An isoleucine on a helix of the target, a CRISPR-associated protein from Anaerobranca, offered a hydrophobic foothold among charged and polar neighbours. A nanobody was modelled against this helix and the strand beside it.

Target sequence: MKGLVILSHKLTDEQVEELQIRFNVKEILYLPDELQRIWSNIDPLGELPIEKLQKILDWIEGEKGEEIVVIAQGDFGATCYIVDYCFKKGYKALYATSKRQVKEEIVNGEVITTRVFKHVNFRLYRSWEVKN

Starting nanobody: QVQLVESVGGLVQPGDSLRLSCAASGPNVEDYTLAWFRQVPGKEREFVSHINKEGRAHYADSVEGRFTISRDSAKRTVYLQMNTLAPEDTAAYYCAAFPIPYRSSRYIKFEDSWGQGTLVTVSS

This is the structural model for those sequences.
């Protein structure tokens, strides 16, 4: 399985390990620099830039092997666009969950409290049936 | 290349305990994440547990609280303590090693090594 990573940051070591061990990923590929700049800098003005996002979809099609999983998180609208494409193509798409932890340290005799996000696991994006 | 040899499994009754060990040999094995998987014939291989070089462990939901993974870096050995065994735990158990992957700026490639497996049977 090939993992295609569409994130604003690199995967942590824990995230890489989970993809390898639990999702049987054999290789991971990040966005090329041009596409990474698009993903990391979604323009907040105007409408969702579908034409720029199409370049990322084209990249997915060009890099897909026999079996892929897409790891997608970032701008909510752009993420929904990528995930909808994956649903329509029958590709698996994942997101990472995290738990906020409070860390207390003593620095120069003072207690400093920081918030640290700890990776928990990956989940599949799903198209849920909502009954009316 | 990493080689992995599991201990002999066994036939046990429900509620029993069994401890598996796996001897790992090869270069840099102490730096690898070590894992246990299991497989029932005709089904896909299932994750059981893994432990990283710092001793941090993770478990499948189906075994959490009953199974414990540990490692002894000096002996290059990973263990699986299986408590409160049930018939659904019947499987071939495989030891696996996951080296530090090859990394570049845009690419990560994994390698993995597997033992031959050992049969654990839980009967009534």
């Amino acid at each position: 399985m090939k993992g295609l990573v569409i994130l604003s940051h690199k995967l942590t070591d824990e995230q890489v390990e989970e993809l390898q061990i639990r999702f049987n990923v054999k290789e991971i590929l990040y966005l090329p620099d041009e596409l990474q700049r698009i993903w990391s800098n979604i323009d907040p003005l105007g409408e969702l830039p579908i034409e720029k996002l199409q370049k990322i979809l084209d990249w997915i099609e060009g890099e897909k092997g026999e079996e892929i999983v897409v790891i997608a998180q970032g701008d909510f609208g752009a993420t929904c666009y990528i995930v909808d494409y994956c649903f329509k193509k029958g590709y698996k798409a994942l997101y990472a969950t995290s738990k906020r932890q409070v860390k207390e340290e003593i620095v120069n005799g003072e207690v400093i409290t920081t918030r640290v996000f700890k990776h928990v696991n990956f989940r599949l994006y799903r198209s849920w049936e909502v009954k009316n | 290349q990493v080689q992995l040899v599991e201990s002999v499994g066994g036939l046990v009754q429900p509620g029993d305990s069994l401890r598996l060990s796996c001897a790992a040999s090869g270069p840099n094995v102490e730096d690898y994440t070590l894992a246990w998987f299991r497989q029932v014939p005709g089904k896909e291989r299932e994750f059981v547990s893994h432990i990283n070089k710092e001793g941090r462990a993770h478990y499948a939901d189906s075994v959490e609280g009953r199974f414990t993974i540990s490692r002894d870096s000096a002996k290059r050995t990973v263990y699986l303590q299986m408590n409160t065994l049930a018939p659904e735990d019947t499987a071939a158990y495989y030891c696996a090693a996951f080296p530090i992957p090859y990394r570049s700026s845009r690419y990560i490639k994994f390698e993995d090594s597997w033992g031959q497996g050992t049969l654990v049977t839980v009967s009534s």

Residues were numbered sequentially along each chain, without an antibody scheme. All structures and outcomes came from computational prediction, and none from an assay.

That isoleucine, target I21, lay against the binder's framework residues F37 and F47, along with H50 of CDR2 and F98 of CDR3. CDR3 also paired its backbone with target K26, I28 and Y30. Each mutant was built on the best design so far, called the template, and compared with it.

## Mutant 1: R56→Y and R106→I

In the binder's CDR2, R56 lay near the like-charged target K118. In CDR3, R106 paired backbones with target Y30, hydrogen-bonded to the main chain of Y30 and L31, and rested on L31 and P32. Next to the template, the mutant was predicted to bind far worse. No reliable pose emerged. Isoleucine lacks arginine's reach and side-chain hydrogen-bond donors, a plausible cause, although Y56 may have contributed.

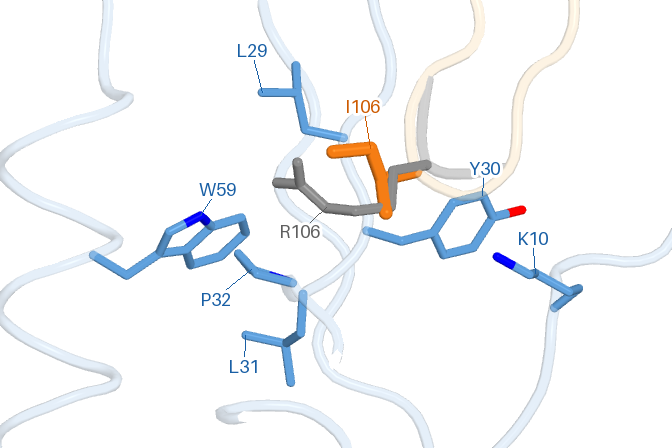
R106→I near target K10, L29, Y30, L31, P32 and W59, with the old side chain gray, the new one orange and target residues blue. In every panel, a dashed line is a polar contact in that particular model; only those that persist from model to model count as bonds in the text.

## Mutant 2: H58→Y and S105→G

The binder's H58, in CDR2, had no stable partner, while S105 in CDR3 hydrogen-bonded through its backbone to target K10. Versus the template, this mutant was probably the stronger binder, by prediction, and it became the new template. Y58 hydrogen-bonded to target E14 and G105 kept the K10 bond, though binder I108 stopped packing on target V16 and I28. Tyrosine's longer reach to the carboxylate offered a likely explanation, but neither substitution was tested alone.

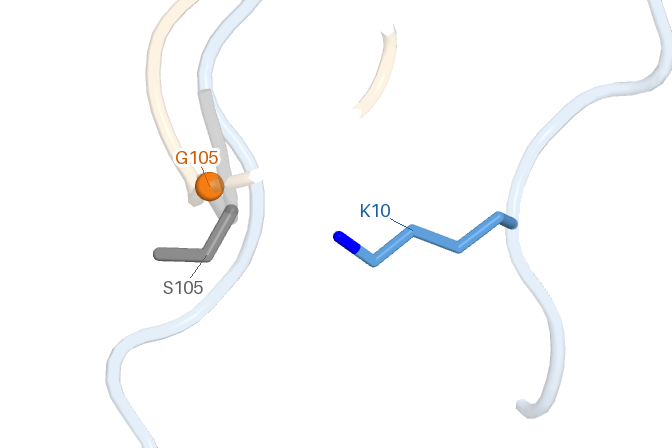
S105→G beside target K10.

## Mutant 3: P99→Y and R103→V

In the template's CDR3, P99 only grazed target Q20, and R103 grazed target K10. Summed up, the prediction was much worse. Y99 still hardly met Q20, V103 had no lasting contact, and binder R106 lost its bond to the target L31 backbone. These small changes did not explain so large a decline.

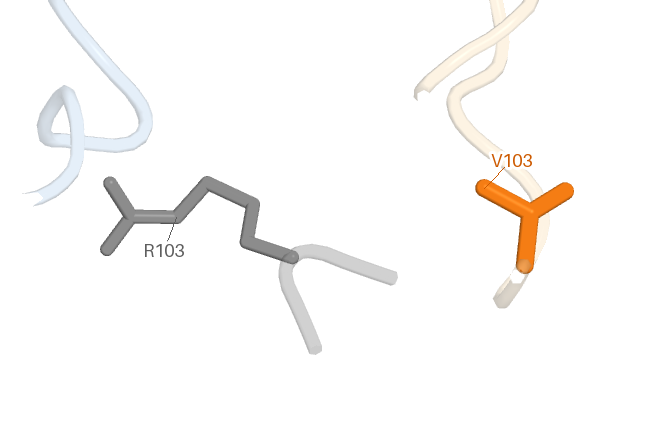
R103→V, with the old binder laid onto the new pose and no target residue close enough to draw.

## Mutant 4: R56→S and Y107→V

Binder R56 brushed target E14, while Y107 in CDR3 hydrogen-bonded to target E27 and lay against E27 and L29. Next to the template, the mutant bound less well in the model. S56 had no steady partner, and V107 kept only the packing on E27. Binder I108 regained target V16 and I28, but R106 lost its L31 bond. Losing either a positive charge near E14 or the tyrosine hydroxyl could have been responsible.

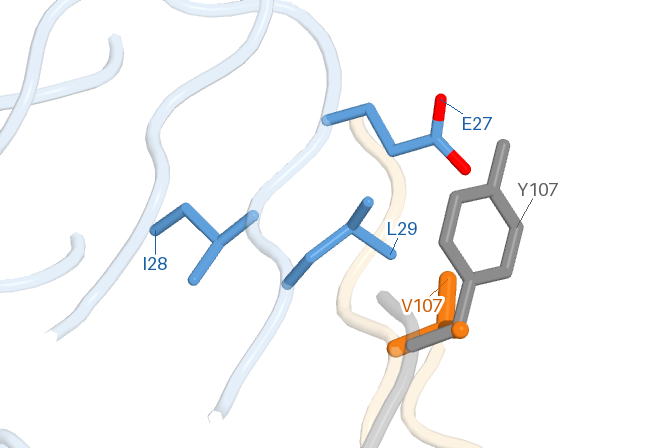
Y107→V beside target E27, I28 and L29.

## Mutant 5: N52→V and Y107→V

The binder's N52, in CDR2, made only glancing contact with target E17, and Y107 again started from its hold on E27 and L29. Versus the template, the mutant was predicted to be about an equally good binder. The template was kept. V52 remained marginal, V107 packed on both E27 and L29, and binder I108 gained contact with target V16, I28 and Y30. The tyrosine's hydrogen bond thus seemed dispensable, which cast suspicion on R56→S in the previous mutant.

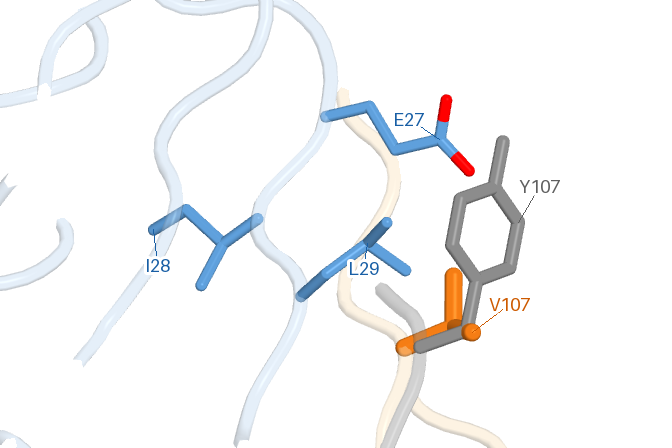
Y107→V with target E27, I28 and L29.

## Mutant 6: F98→I and Y107→K

Binder F98 rested on target Q20 and I21, and Y107 on E27 and L29. In brief, the computed outcome was far worse. I98 kept both partners, whereas K107 touched only L29 and formed no salt bridge with E27. Binder F47 also lost target R22. Isoleucine may have covered the helix less fully than a ring, or lysine may have suited the strand less than tyrosine or valine.

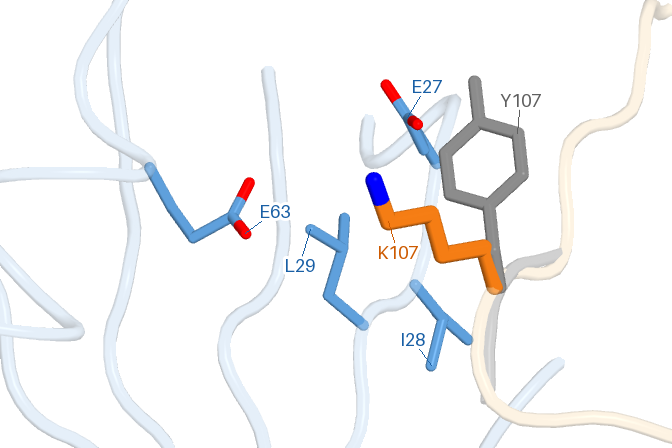
Y107→K near target E27, I28, L29 and E63.

## Mutant 7: G105→Y and D112→G

In the binder's CDR3, G105 made a backbone hydrogen bond to target K10, and D112 formed a salt bridge with target K26. Next to the template, predicted binding was much poorer. The model could not place the mutant with confidence. Glycine necessarily removed the salt bridge, and a bulky ring at 105 may have crowded the loop.

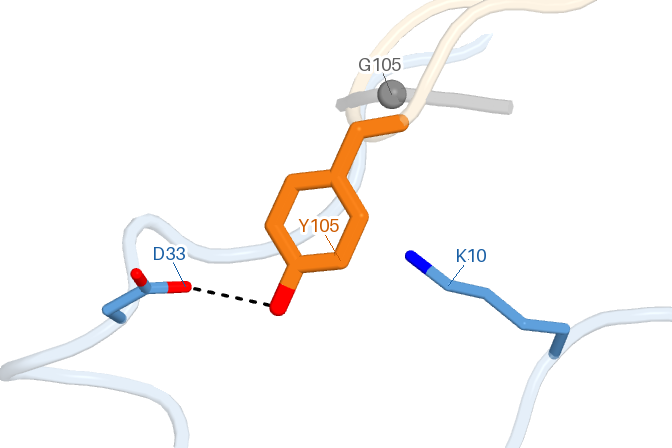
G105→Y near target K10 and D33.

## Mutant 8: T33→Q and I108→G

The binder's T33, in CDR1, touched and hydrogen-bonded to target E17, while I108 in CDR3 paired backbones with target I28. Versus the template, the mutant was expected to be the weaker binder. Q33 packed on E17 and I21 without the hydrogen bond, and G108 preserved the pairing. Besides that lost bond, flexibility was a possible cost, since glycine favors a strand less than a β-branched residue does.

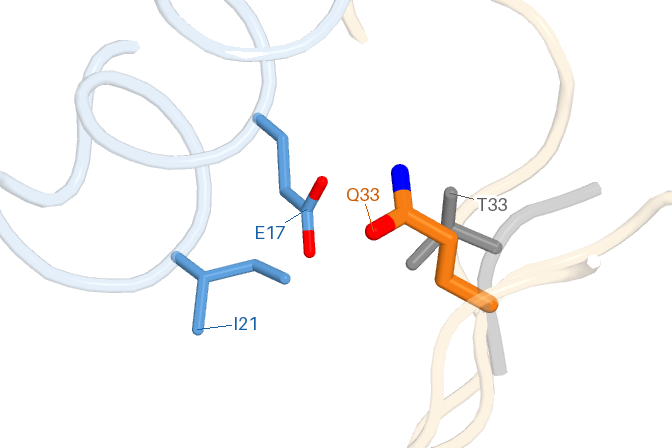
T33→Q beside target E17 and I21.

## Mutant 9: H50→K and F110→Q

Binder H50 lay on target I21. F110, in CDR3, paired backbones with target K26 and nestled among V16, Q20, V25, K26, E27 and I28. The predicted verdict, in short, was far worse. No dependable pose was found. Both substitutions put flexible polar groups against hydrophobic surface, and losing the broadly packed phenylalanine was probably costly, though its share was not isolated.

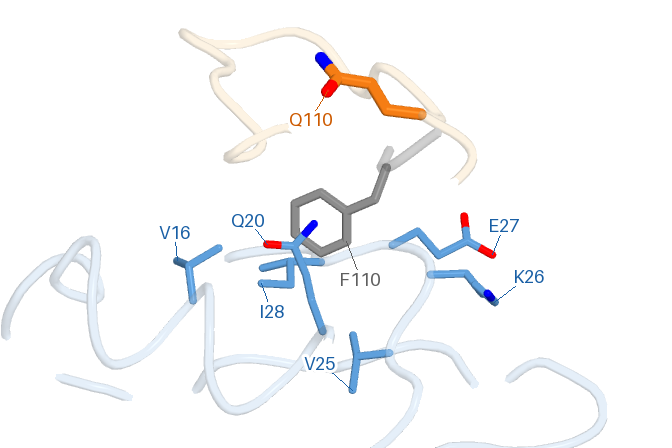
F110→Q laid onto the earlier design's pose, among target V16, Q20, V25, K26, E27 and I28.

## Mutant 10: R106→M and K109→W

Binder R106 stretched along target L29 to P32, bonding to the main chain of Y30 and L31. K109, also in CDR3, skimmed target K26 and E27. Next to the template, the mutant was computed to bind worse. M106 retained only the Y30 backbone pairing and contact with P32. W109 packed on E27, and binder I108 gained packing, apparently too little to replace what the arginine side chain had supplied.

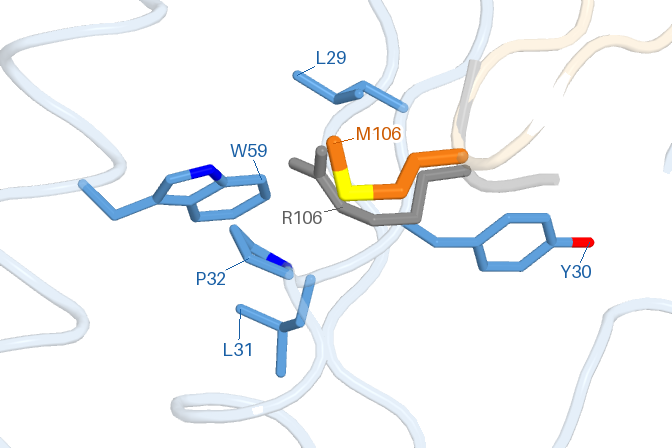
R106→M near target L29, Y30, L31, P32 and W59.

## Mutant 11: R56→F and I108→T

Binder R56 lightly touched target E14, and I108 was paired with the target I28 backbone. Versus the template, this was probably the weaker binder, according to the model. F56 found no steady partner, while T108 kept the pairing and packed on I28. Binder R106 lost its L31 bond. Removing the charge near E14 may have mattered, as may placing a polar threonine beside hydrophobic residues.

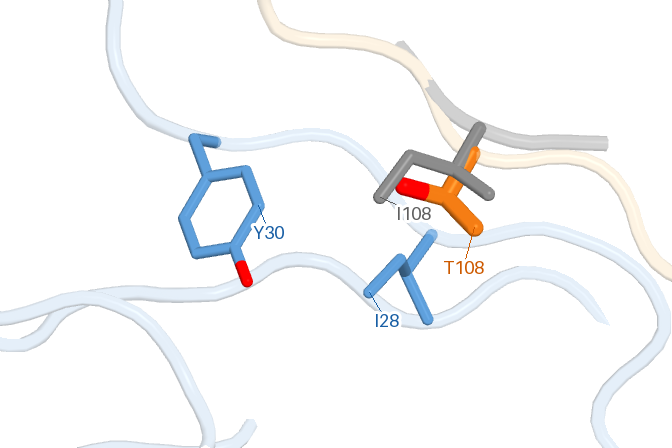
I108→T beside target I28 and Y30.

## Mutant 12: E54→K and Y102→D

Neither the binder's E54 in CDR2 nor its Y102 in CDR3 touched the target consistently. In a word, the prediction was better, and both substitutions entered the template. The new residues had no stable partners either. Elsewhere, binder T33 gained packing on target I21, E111 gained a backbone hydrogen bond to target Q20, and F110 lost contact with target E27. The benefit was presumably indirect, through loop shape or longer-range electrostatics.

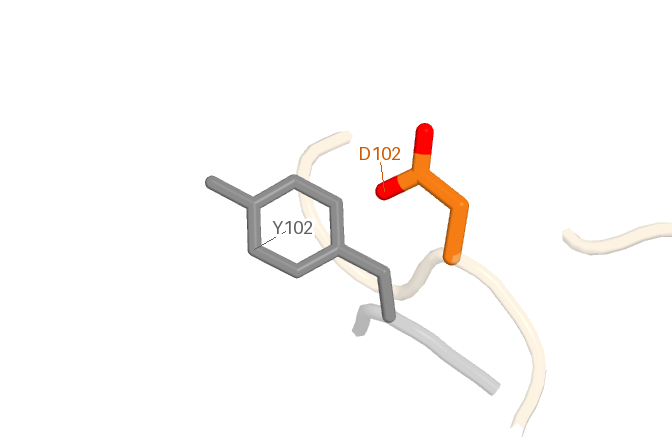
Y102→D, with no target residue close enough to draw.

## Mutant 13: Y59→S and R106→E

The binder's Y59, in CDR2, grazed target R22. R106 paired backbones with target Y30 and lay along Y30, L31 and P32. Next to the template, the mutant was predicted to bind much less well. S59 had no lasting contact, and E106 kept the pairing but lost the packing and approached target D33. Binder Y58 and E111 also lost their hydrogen bonds. Repulsion between E106 and D33 was a likely contributor.

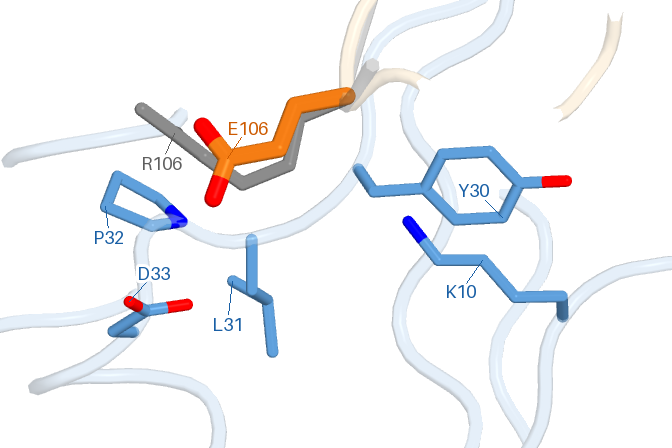
R106→E near target K10, Y30, L31, P32 and D33.

## Mutant 14: R106→P and Y107→N

These binder neighbours ran along the target strand, R106 pairing with Y30, and Y107 bonding to E27 and covering L29. Versus the template, the mutant was modelled as much the weaker binder. P106 scarcely met Y30, and N107 held only L29. Proline has no backbone NH to donate and fits strands poorly, which probably broke the pairing.

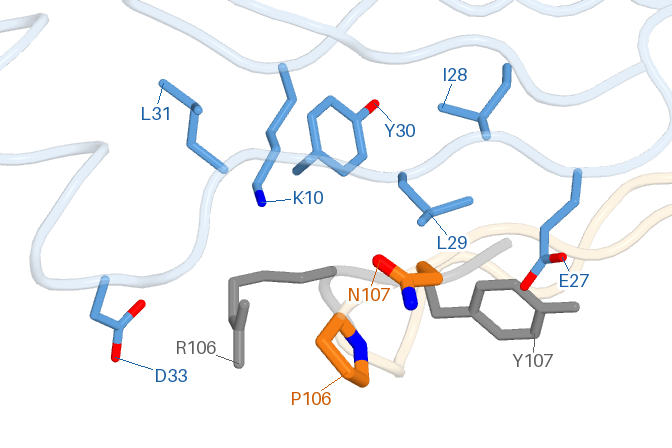
R106→P and Y107→N near target K10, E27, I28, L29, Y30, L31 and D33.

## Mutant 15: R103→S and D112→G

In this template, binder R103 formed a salt bridge with target D13, and D112 with target K26. Put in one word, the computed result was worse. S103 made a backbone hydrogen bond to target K10, G112 lost touch with the target, and binder E111 lost its Q20 bond. The missing salt bridges were the simplest explanation. The milder decline than in mutant 7 hinted that Y105 had added to the damage there, although the templates differed.

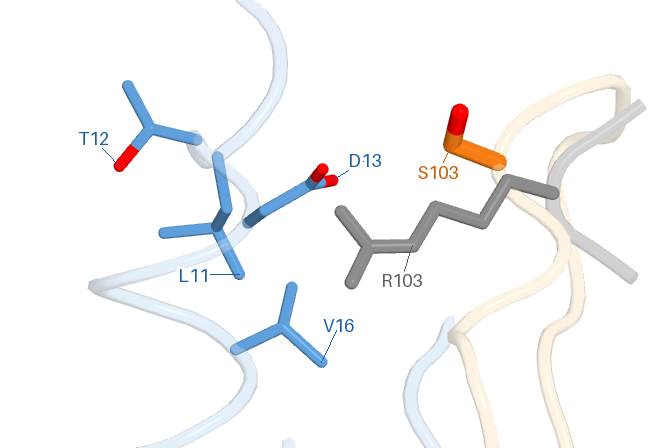
R103→S near target L11, T12, D13 and V16.

## Mutant 16: P99→G and G105→D

Binder P99 now had no steady contact, and G105 only skimmed target K10 and Y30. Next to the template, the mutant was predicted to bind better, and it took over that role. G99 and D105 made backbone hydrogen bonds to target Q20 and K10, respectively, and binder N52 bonded to target E17. Meanwhile, R103 lost its D13 salt bridge and Y107 its E27 hydrogen bond. Removing proline freed a backbone NH and may have let the loop settle, while aspartate plausibly suited the nearby lysine. Their separate effects remained unknown.

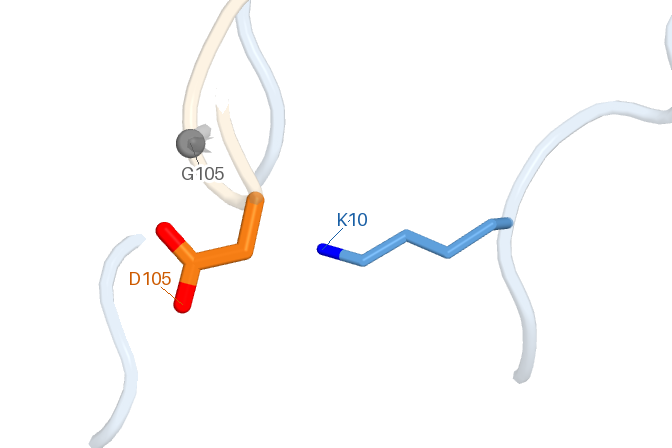
G105→D beside target K10.

## Mutant 17: F98→D and K109→L

Binder F98 covered target Q20 and I21, and K109 leaned on target E27. Versus the template, the mutant was expected to be by far the weaker binder. It yielded no trustworthy pose. Burying a carboxylate against I21 would probably be costly, and leucine also removed a positive charge beside E27.

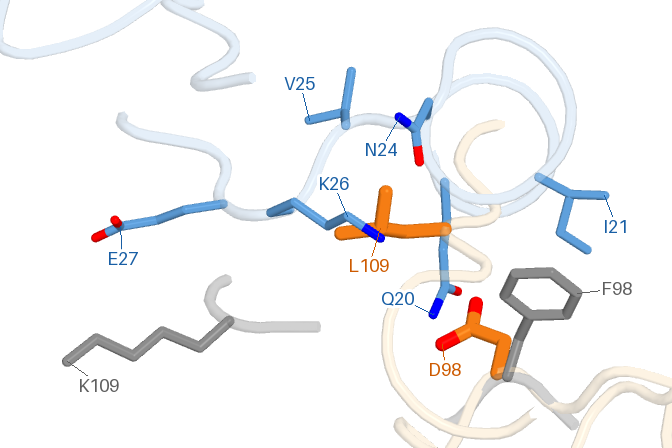
K109→L and F98→D laid onto the earlier design's pose, near target Q20, I21, N24, V25, K26 and E27.

## Mutant 18: R56→Y and D112→Y

Binder R56 now formed a salt bridge with target E14, despite the nearby K118, and D112 still paired with target K26. In sum, the prediction was far worse. Y56 had no stable partner, while Y112 packed on target Q20 and bonded to the backbones of Q20 and V25. Binder Y58 and E111 lost their hydrogen bonds. The new contacts apparently could not make up for these losses and the broken salt bridges.

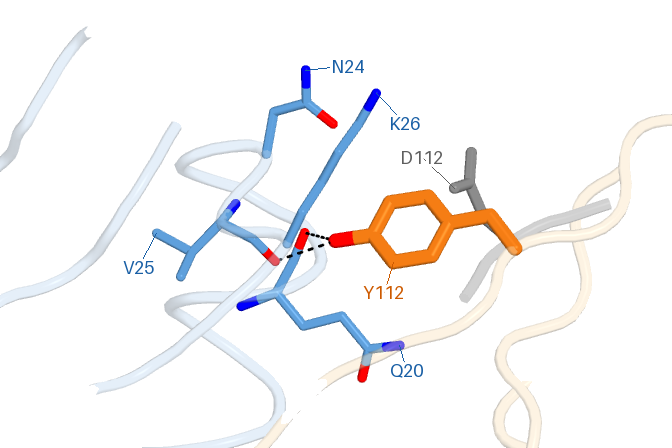
D112→Y near target Q20, N24, V25 and K26.

## The design and its site

Mutant 16 was the best design overall, with a confidently modelled interface and far better predicted binding than the start. It carried E54→K, H58→Y, P99→G, Y102→D and S105→D, the last by way of glycine.

Final sequence: QVQLVESVGGLVQPGDSLRLSCAASGPNVEDYTLAWFRQVPGKEREFVSHINKKGRAYYADSVEGRFTISRDSAKRTVYLQMNTLAPEDTAAYYCAAFGIPDRSDRYIKFEDSWGQGTLVTVSS

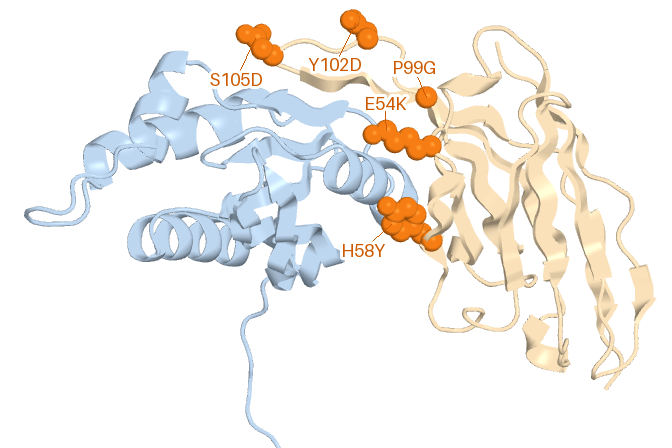
The final complex, with the target pale blue, the binder pale orange and side chains that differ from the start as orange spheres.

Because substitutions came in pairs, preferences at single positions remained inferences. The predictions favored a largely aromatic cover for target I21, from binder F37, F47, H50 and F98, and a large hydrophobic ring at 110 against target V16, V25 and I28. They also favored backbone pairing from binder 106, 108 and 110 to target Y30, I28 and K26, with arginine at 106 and isoleucine at 108. Position 107 tolerated valine in one combination.

Around this core, the favored designs offered R56 and Y58 to target E14, N52 to E17, and D112 to K26. Small residues at binder 99 and 105 accompanied backbone bonds to target Q20 and K10. The predictions argued against charges facing I21, a polar residue at 110, an acid or proline at 106, bulky rings at 99 or 105, and giving up the charges at 56 and 112.